The target is a bacterial protein containing a relaxase/mobilization nuclease domain, and the sequence used here may cover only one domain of it.

Target sequence: MIVKFFNQGKNLNNLGPVRYLLGKEFEREGAILERGSPEVTESLIHSCDYKTKYTSGCLSFTEPLEHFTRSELEYLMDDFEKALLPGLDKSDYDCLWVTHTDKGRLELNFVVPRINLRTGKQLNVYYHAKDESRIDAWKKIQNITFGLHDPDDPANQRQIERNAQYMPESIKASKES

The site combines a small hydrophobic patch with a polar rim, and the starting design is a helical minibinder of 64 residues.

Starting sequence: VSKALKQAPKDRVILLRELRAQGYGVTIHDVFPILKLTAKEKGIKSKDVSLQDMQDYFNKNLKN

Computed backbone of the complex, before any changes:
């Protein structure tokens, strides 16, 4: 499994993140609403006065949806929220979860409006320079715990030392995903 | 997005915070429907519902 964060203003075709995930009329085939309310999430995003209104991304698996029990999916969503939003209670933020299965593998998509429901102020959800190491550590733990394929694991890649003089960029690219 | 579409969610976040400050264990999902319920009870449009109208609705109908 890998964790992806999307560019917050460019993936929307003027639909917004919620309707991108679920379709314009919530009709998207292969989309499953796992958690939250699309109307609540969309309304909270629209209420934001600042430029960056939400954070979105996915847990991207090579495994199909049927590989996971309901309890495993619930754990992954809960534990990812704790890693993403450390020190916040569930009541302090809103998080929408939508599964996509279009490619025959699980994509577990999330959308977090950048509003702190406790303070009413802007919520800082993910800043790469600050949060990358925590999210990467979380990902590695989940991949070991659930026996998931990790494309960024050196054991799943060709040995870099065989080509070390000519392949420094491959190491950087795997850490920046 | 209309002015009312943007303001109505802000007012519900404010209501959530006020109700929590009063000691109620409510979530945004508990508070979000209060706008339309208040509009229905008062016989007014959702855009005309004030924060105080929603607080009064909660006090009358949902407070224990």
């Amino acid at each position: 499994m890998i964790v992806k964060f999307f560019n917050q203003g460019k993936n929307l075709n003027n639909l917004g993140p919620v309707r991108y995930l679920l379709g314009k009329e919530f009709e998207r085939e292969g989309a499953i609403l796992e958690r939250g309310s699309p109307e609540v999430t969309e309304s909270l995003i629209h209420s934001c006065d600042y430029k960056t209104k939400y954070t979105s991304g996915c847990l991207s698996f090579t495994e199909p949806l049927e590989h996971f029990t309901r309890s495993e999916l619930e754990y992954l969503m809960d534990d990812f929220e704790k890693a993403l939003l450390p020190g916040l209670d569930k009541s302090d933020y809103d998080c929408l979860w939508v599964t996509h299965t279009d490619k025959g593998r699980l994509e577990l998509n999330f959308v977090v409006p950048r509003i702190n429901l406790r303070t009413g102020k802007q919520l800082n959800v993910y800043y790469h320079a600050k949060d990358e190491s925590r999210i990467d550590a979380w990902k590695k733990i989940q991949n070991i715990t659930f026996g998931l394929h990790d494309p960024d694991d050196p054991a799943n890649q060709r040995q870099i030392e065989r080509n070390a003089q000519y392949m420094p960029e491959s190491i950087k690219a795997s850490k920046e995903s | 997005v209309s002015k009312a579409l943007k303001q109505a969610p802000k007012d519900r976040v404010i209501l959530l915070r006020e109700l929590r400050a009063q000691g109620y264990g409510v979530t945004i999902h508990d508070v979000f429907p209060i706008l339309k319920l208040t509009a229905k009870e008062k016989g007014i449009k959702s855009k005309d519902v004030s924060l105080q109208d929603m607080q009064d609705y909660f006090n009358k109908n949902l407070k224990n």

Target Val40, Leu44, Ile115 and Leu117 form the patch. Around it lie Glu39, Ser43, His46, Ser47, Asp49, Ser91, Asp94 and the loop backbone of Arg118 and Thr119. All structures and outcomes here come from computation, with nothing measured in an experiment.

## Design 1: arginine 20 to leucine

Binder Arg20, in the first helix, rests against target Ser91 and hydrogen bonds to its backbone. Replacing it with leucine is predicted to destabilize the complex severely. No reliable binding pose emerges, plausibly because leucine's side chain is shorter and cannot donate that bond.

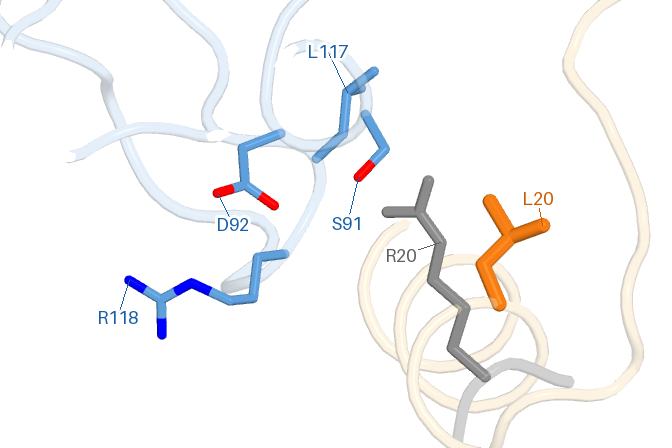
Arginine 20 (gray) to leucine (orange) is overlaid on the earlier pose, with target Ser91, Asp92, Leu117 and Arg118 in blue. Each close-up shows one of several predicted models, with close polar atoms joined by dashes; the discussion ignores those that don't recur across predictions.

## Design 2: arginine 20 to aspartate

Aspartate puts a negative charge where binder Arg20 meets target Ser91. The modelled interaction gets much weaker, and the binder's placement becomes uncertain. Polarity alone seems insufficient, since aspartate also lacks arginine's reach and donor groups.

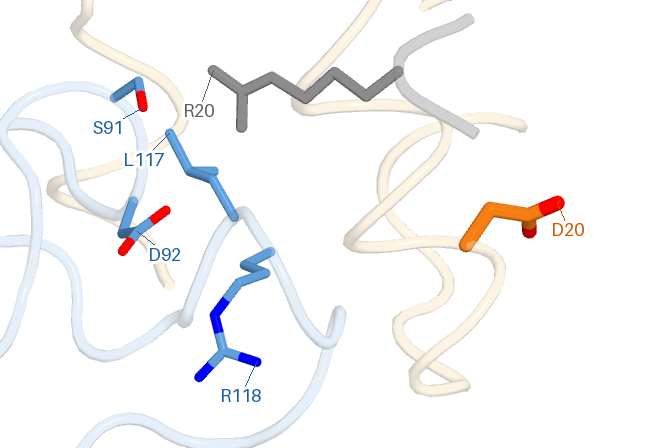
Arginine 20 to aspartate is overlaid on the earlier pose beside target Ser91, Asp92, Leu117 and Arg118.

## Design 3: isoleucine 28 to phenylalanine

Binder Ile28, in the second helix, nestles against target Val40 and Leu117. With phenylalanine there, the design underperforms by a wide margin in silico. It has no dependable pose, and one possible reason is that the rigid ring is too bulky for this part of the patch.

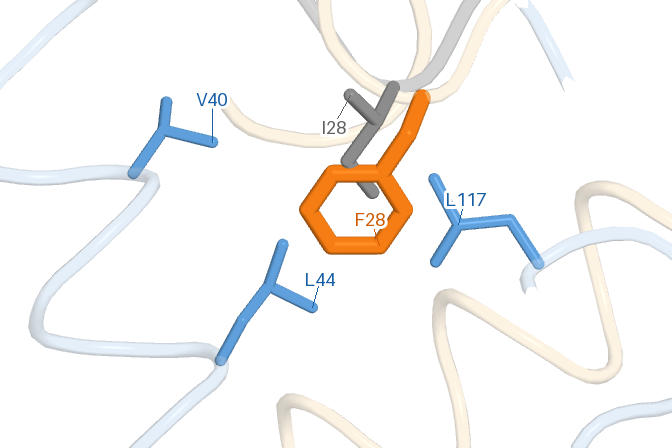
Isoleucine 28 to phenylalanine is shown with target Val40, Leu44 and Leu117.

## Design 4: phenylalanine 32 to methionine

Methionine replaces binder Phe32, a second-helix residue lying against target Val40 and Ser43. The modelled interaction gets weaker. Met32 keeps both contacts, and it and binder Ile28 now reach target Leu44. The contacts do not explain the loss, though a flat ring may fit better than a flexible chain.

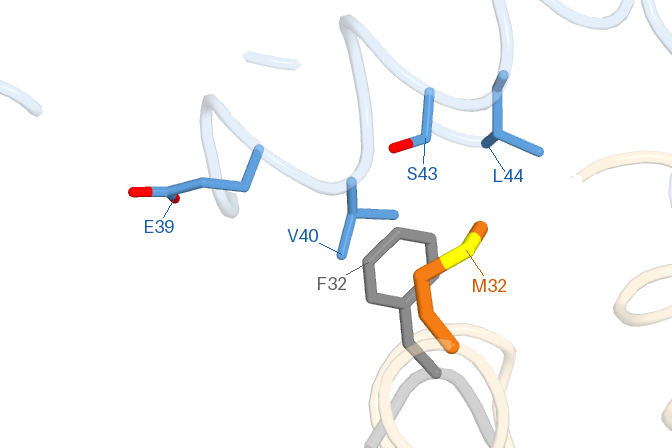
Phenylalanine 32 to methionine is shown with target Glu39, Val40, Ser43 and Leu44.

## Design 5: arginine 17 to serine

Binder Arg17, in the first helix, lies along target Arg118 and Thr119 and hydrogen bonds to the backbone of each. Shortening it to serine is predicted to destabilize the complex. Ser17 retains only the bond to Arg118. Binder Arg20 gains a hydrogen bond to target Ser91 and a salt bridge with Asp92, apparently too little to offset the reduced contact with the loop.

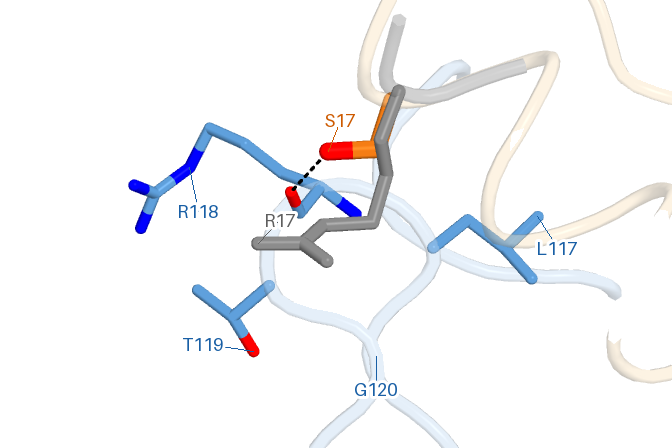
Arginine 17 to serine is shown beside target Leu117, Arg118, Thr119 and Gly120.

## Design 6: proline 9 to tyrosine

Binder Pro9, which contacts target Ser43 and Ser47 from the first helix, becomes tyrosine. This design outperforms the starting one in silico and is carried forward as the best design so far.

Tyr9 keeps both serine contacts and adds target His46. Elsewhere, binder Ile28 reaches target Leu44, binder His29 hydrogen bonds to target Asp94, and binder Lys36 forms a salt bridge with target Glu39. The ring probably covers more of the target helix, and removing proline may also steady the binder's own helix.

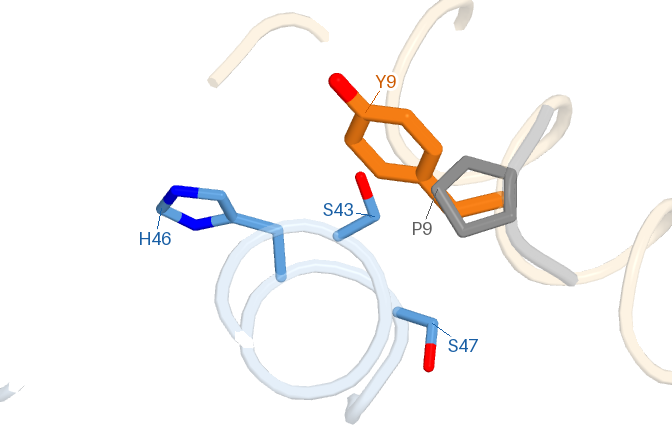
Proline 9 to tyrosine is shown with target Ser43, His46 and Ser47.

## Design 7: valine 1 to arginine

In the best design so far, Val1 at the binder's tip touches target His46. Arginine in its place makes the modelled interaction far weaker. Arg1 finds no lasting partner, although binder Arg20 adds a hydrogen bond to target Ser91. The lost His46 contact may be only part of the explanation.

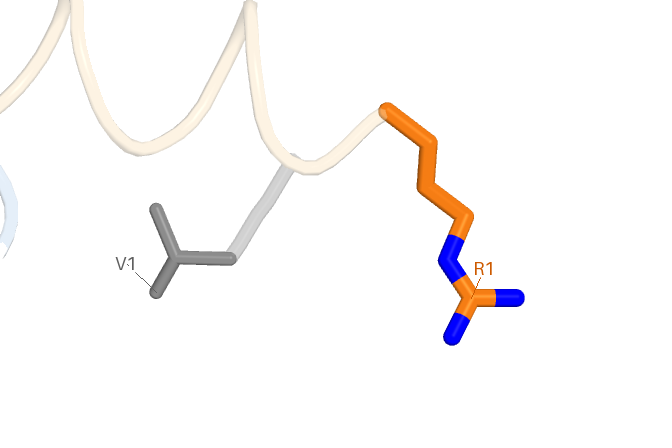
Valine 1 to arginine is shown with the earlier binder overlaid on the new pose.

## Design 8: histidine 29 to glutamate

Binder His29, in the second helix, touches target Val40 and hydrogen bonds to Asp94. The glutamate replacement underperforms the best design so far in silico. Glu29 only grazes target Gly36, Ser37 and Val40, perhaps because Asp94 repels it. Binder Lys36 loses its salt bridge, while binder Lys6 gains packing against target Asp49 and binder Arg12 bonds to target Ser43.

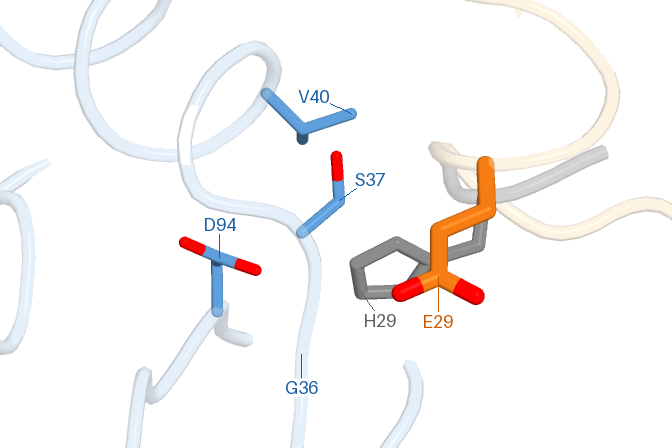
Histidine 29 to glutamate is shown with target Gly36, Ser37, Val40 and Asp94.

## Design 9: lysine 6 to glycine

Binder Lys6, in the first helix, lies across target His46 and Ser47 and pairs with Asp49, close to the like charge of target Lys53. Glycine here is predicted to destabilize the complex greatly. Gly6 merely brushes Ser47, and the binder's links to target Asp94 and Glu39 disappear. Losing lysine's packing and salt bridge likely outweighs any relief from repulsion, and glycine may also loosen the helix.

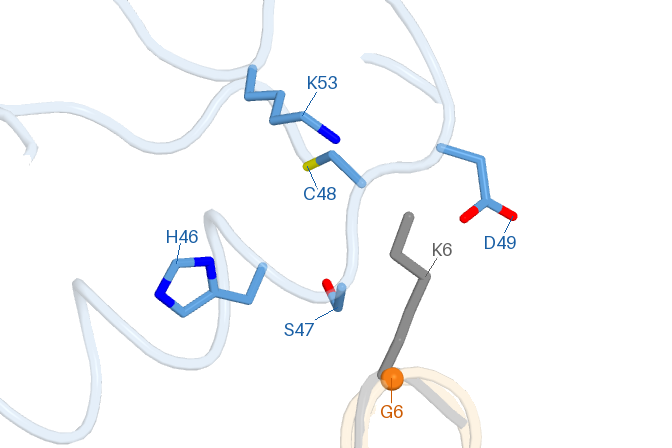
Lysine 6 to glycine is shown with target His46, Ser47, Cys48, Asp49 and Lys53.

## Design 10: glutamine 55 to glutamate

Binder Gln55 sits in the third helix and has no persistent contact with the target. With glutamate there, the modelled interaction gets stronger, so Glu55 joins Tyr9 in the best design so far.

Glu55 also stays off the interface. Binder Arg12 gains a hydrogen bond to target Ser43, binder Phe32 leaves that serine, and the links to target Asp94 and Glu39 are lost. These changes do not explain the gain, which may be an indirect effect of charge.

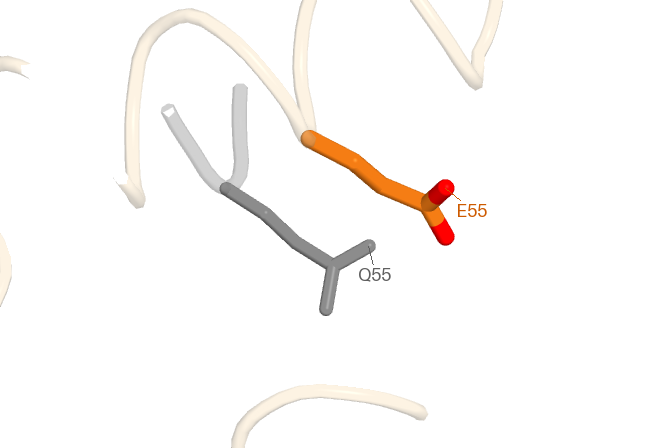
Glutamine 55 to glutamate is shown with the earlier binder overlaid on the new pose.

## Design 11: arginine 20 to glutamine

Glutamine, a neutral hydrogen bond donor, replaces binder Arg20 at its contact with target Ser91. The design heavily underperforms the best design so far in silico. Gln20 holds no consistent contact. Bonds to target Ser43 and the backbones of Cys48 and Thr119 also vanish, despite added contacts from binder His29 and Phe32. The position seems to need arginine's length or charge as well as a donor.

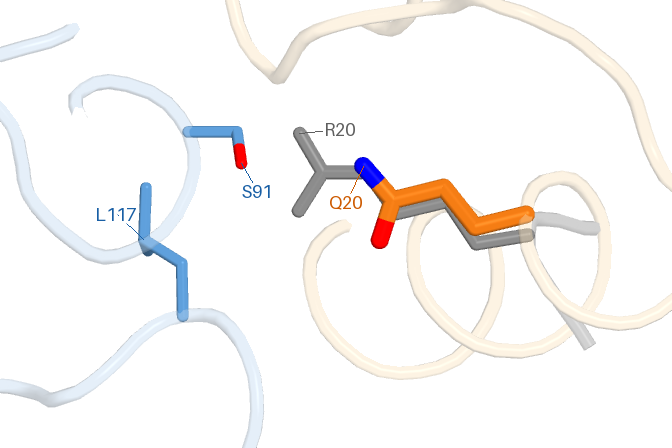
Arginine 20 to glutamine is shown with target Ser91 and Leu117.

## Design 12: valine 1 to isoleucine

Binder Val1, against target His46, becomes the slightly larger isoleucine. The modelled interaction gets much weaker. Ile1 still touches His46, and although binder Arg12 loses its bond to target Ser43, binder His29, Phe32 and Lys36 regain earlier contacts. The contacts leave so large a drop unexplained.

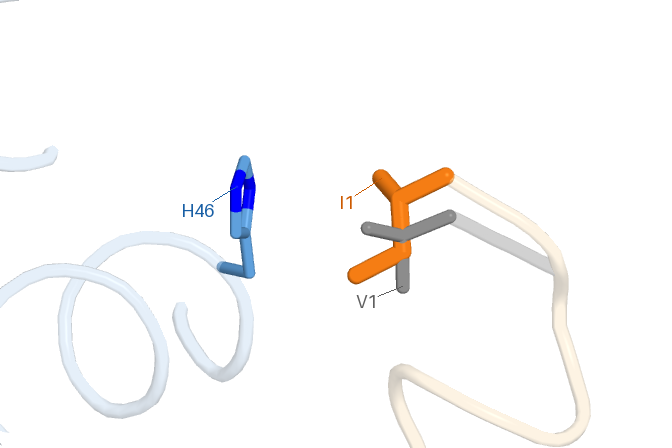
Valine 1 to isoleucine is shown with target His46.

## Design 13: phenylalanine 32 to histidine

Binder Phe32 now rests on target Glu39 and Val40. Exchanging it for histidine is predicted to destabilize the complex sharply. His32 touches the same residues, but the binder shifts on the target. Together with the methionine result, this suggests a preference for a ring that is also hydrophobic.

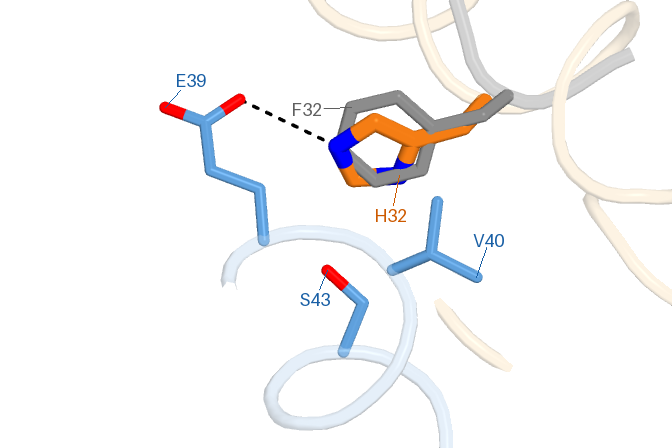
Phenylalanine 32 to histidine is shown with target Glu39, Val40 and Ser43.

## Design 14: arginine 17 to aspartate

Aspartate replaces binder Arg17, which bonds to the backbone of target Arg118 and Thr119. The modelled interaction becomes far weaker, with no trustworthy pose. Unlike serine, a charged aspartate side chain cannot donate a hydrogen bond and may repel backbone oxygens, which could explain its larger penalty.

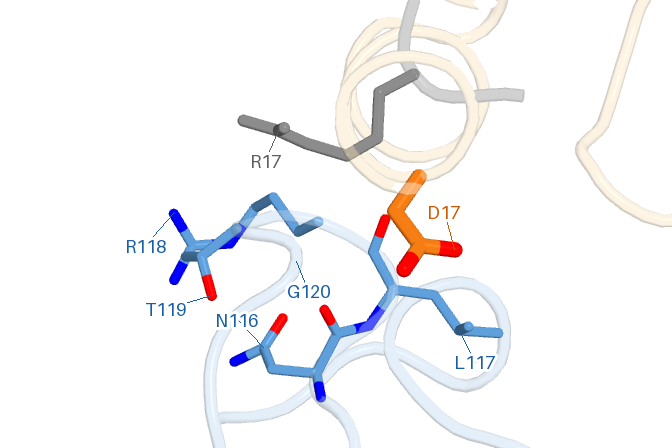
Arginine 17 to aspartate is overlaid on the earlier pose beside target Asn116 through Gly120.

## Design 15: arginine 20 to alanine

Alanine trims binder Arg20, the partner of target Ser91, to a methyl group. In silico, this design underperforms drastically and cannot be placed with confidence. Since so small a residue is unlikely to clash, the losses at this position probably reflect the absence of arginine itself.

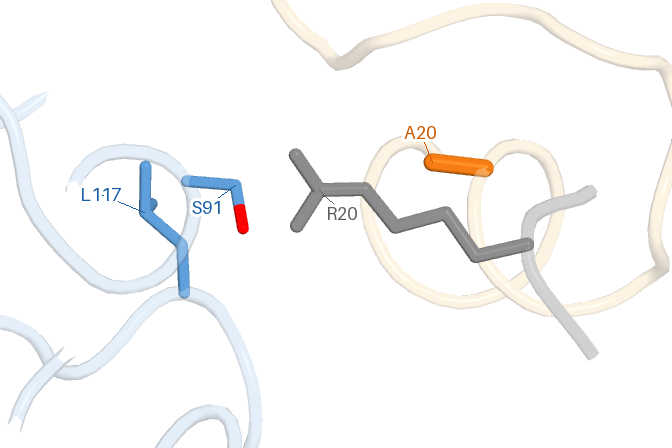
Arginine 20 to alanine is overlaid on the earlier pose beside target Ser91 and Leu117.

## Design 16: arginine 12 to methionine

Binder Arg12, in the first helix, hydrogen bonds to target Ser43. Methionine there is predicted to stabilize the complex, and the replacement is kept. Met12 only skims target Ser43 and Leu44. Binder Phe32 regains target Ser43, while binder Arg17 loses its packing against target Arg118 but keeps its backbone bonds. A nonpolar chain may suit the edge of the patch better than a charge, though such light contact leaves the reason uncertain.

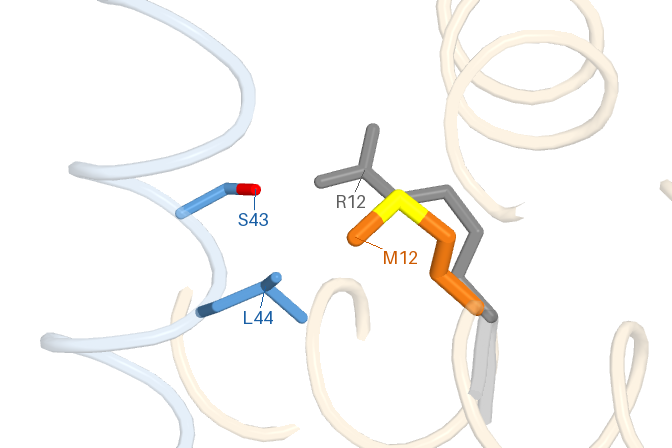
Arginine 12 to methionine is shown with target Ser43 and Leu44.

## What the target wants

The best design overall combines proline 9 to tyrosine, arginine 12 to methionine and glutamine 55 to glutamate. It far outperforms the starting design in silico, and its interface is predicted with confidence.

Final sequence: VSKALKQAYKDMVILLRELRAQGYGVTIHDVFPILKLTAKEKGIKSKDVSLQDMEDYFNKNLKN

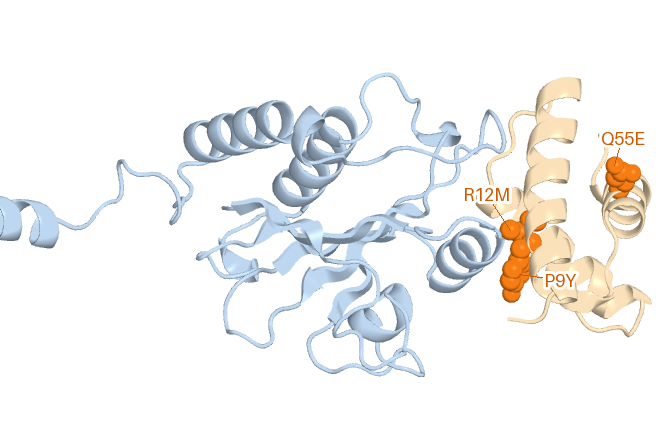
The whole complex is shown with the target in pale blue, the binder in pale orange and the replaced side chains as orange spheres.

The predictions favor arginine at binder positions 17 and 20, where long donors reach the target backbone at Arg118, Thr119 and Ser91. They also favor Lys6 beside target Asp49 and Tyr9 along target Ser43, His46 and Ser47. Over the hydrophobic patch, they prefer isoleucine to phenylalanine at binder position 28, and phenylalanine to methionine or histidine at 32. Binder Val13 and Leu16 also cover the patch and binder Lys10 pairs with target Asp49, but these positions are untested.

On the binder, Met12, Glu55 and Val1 are favored for less clear reasons. The predictions argue against shortening Arg17 or Arg20, placing an acid at position 17, 20 or 29, putting glycine at 6, or enlarging Val1.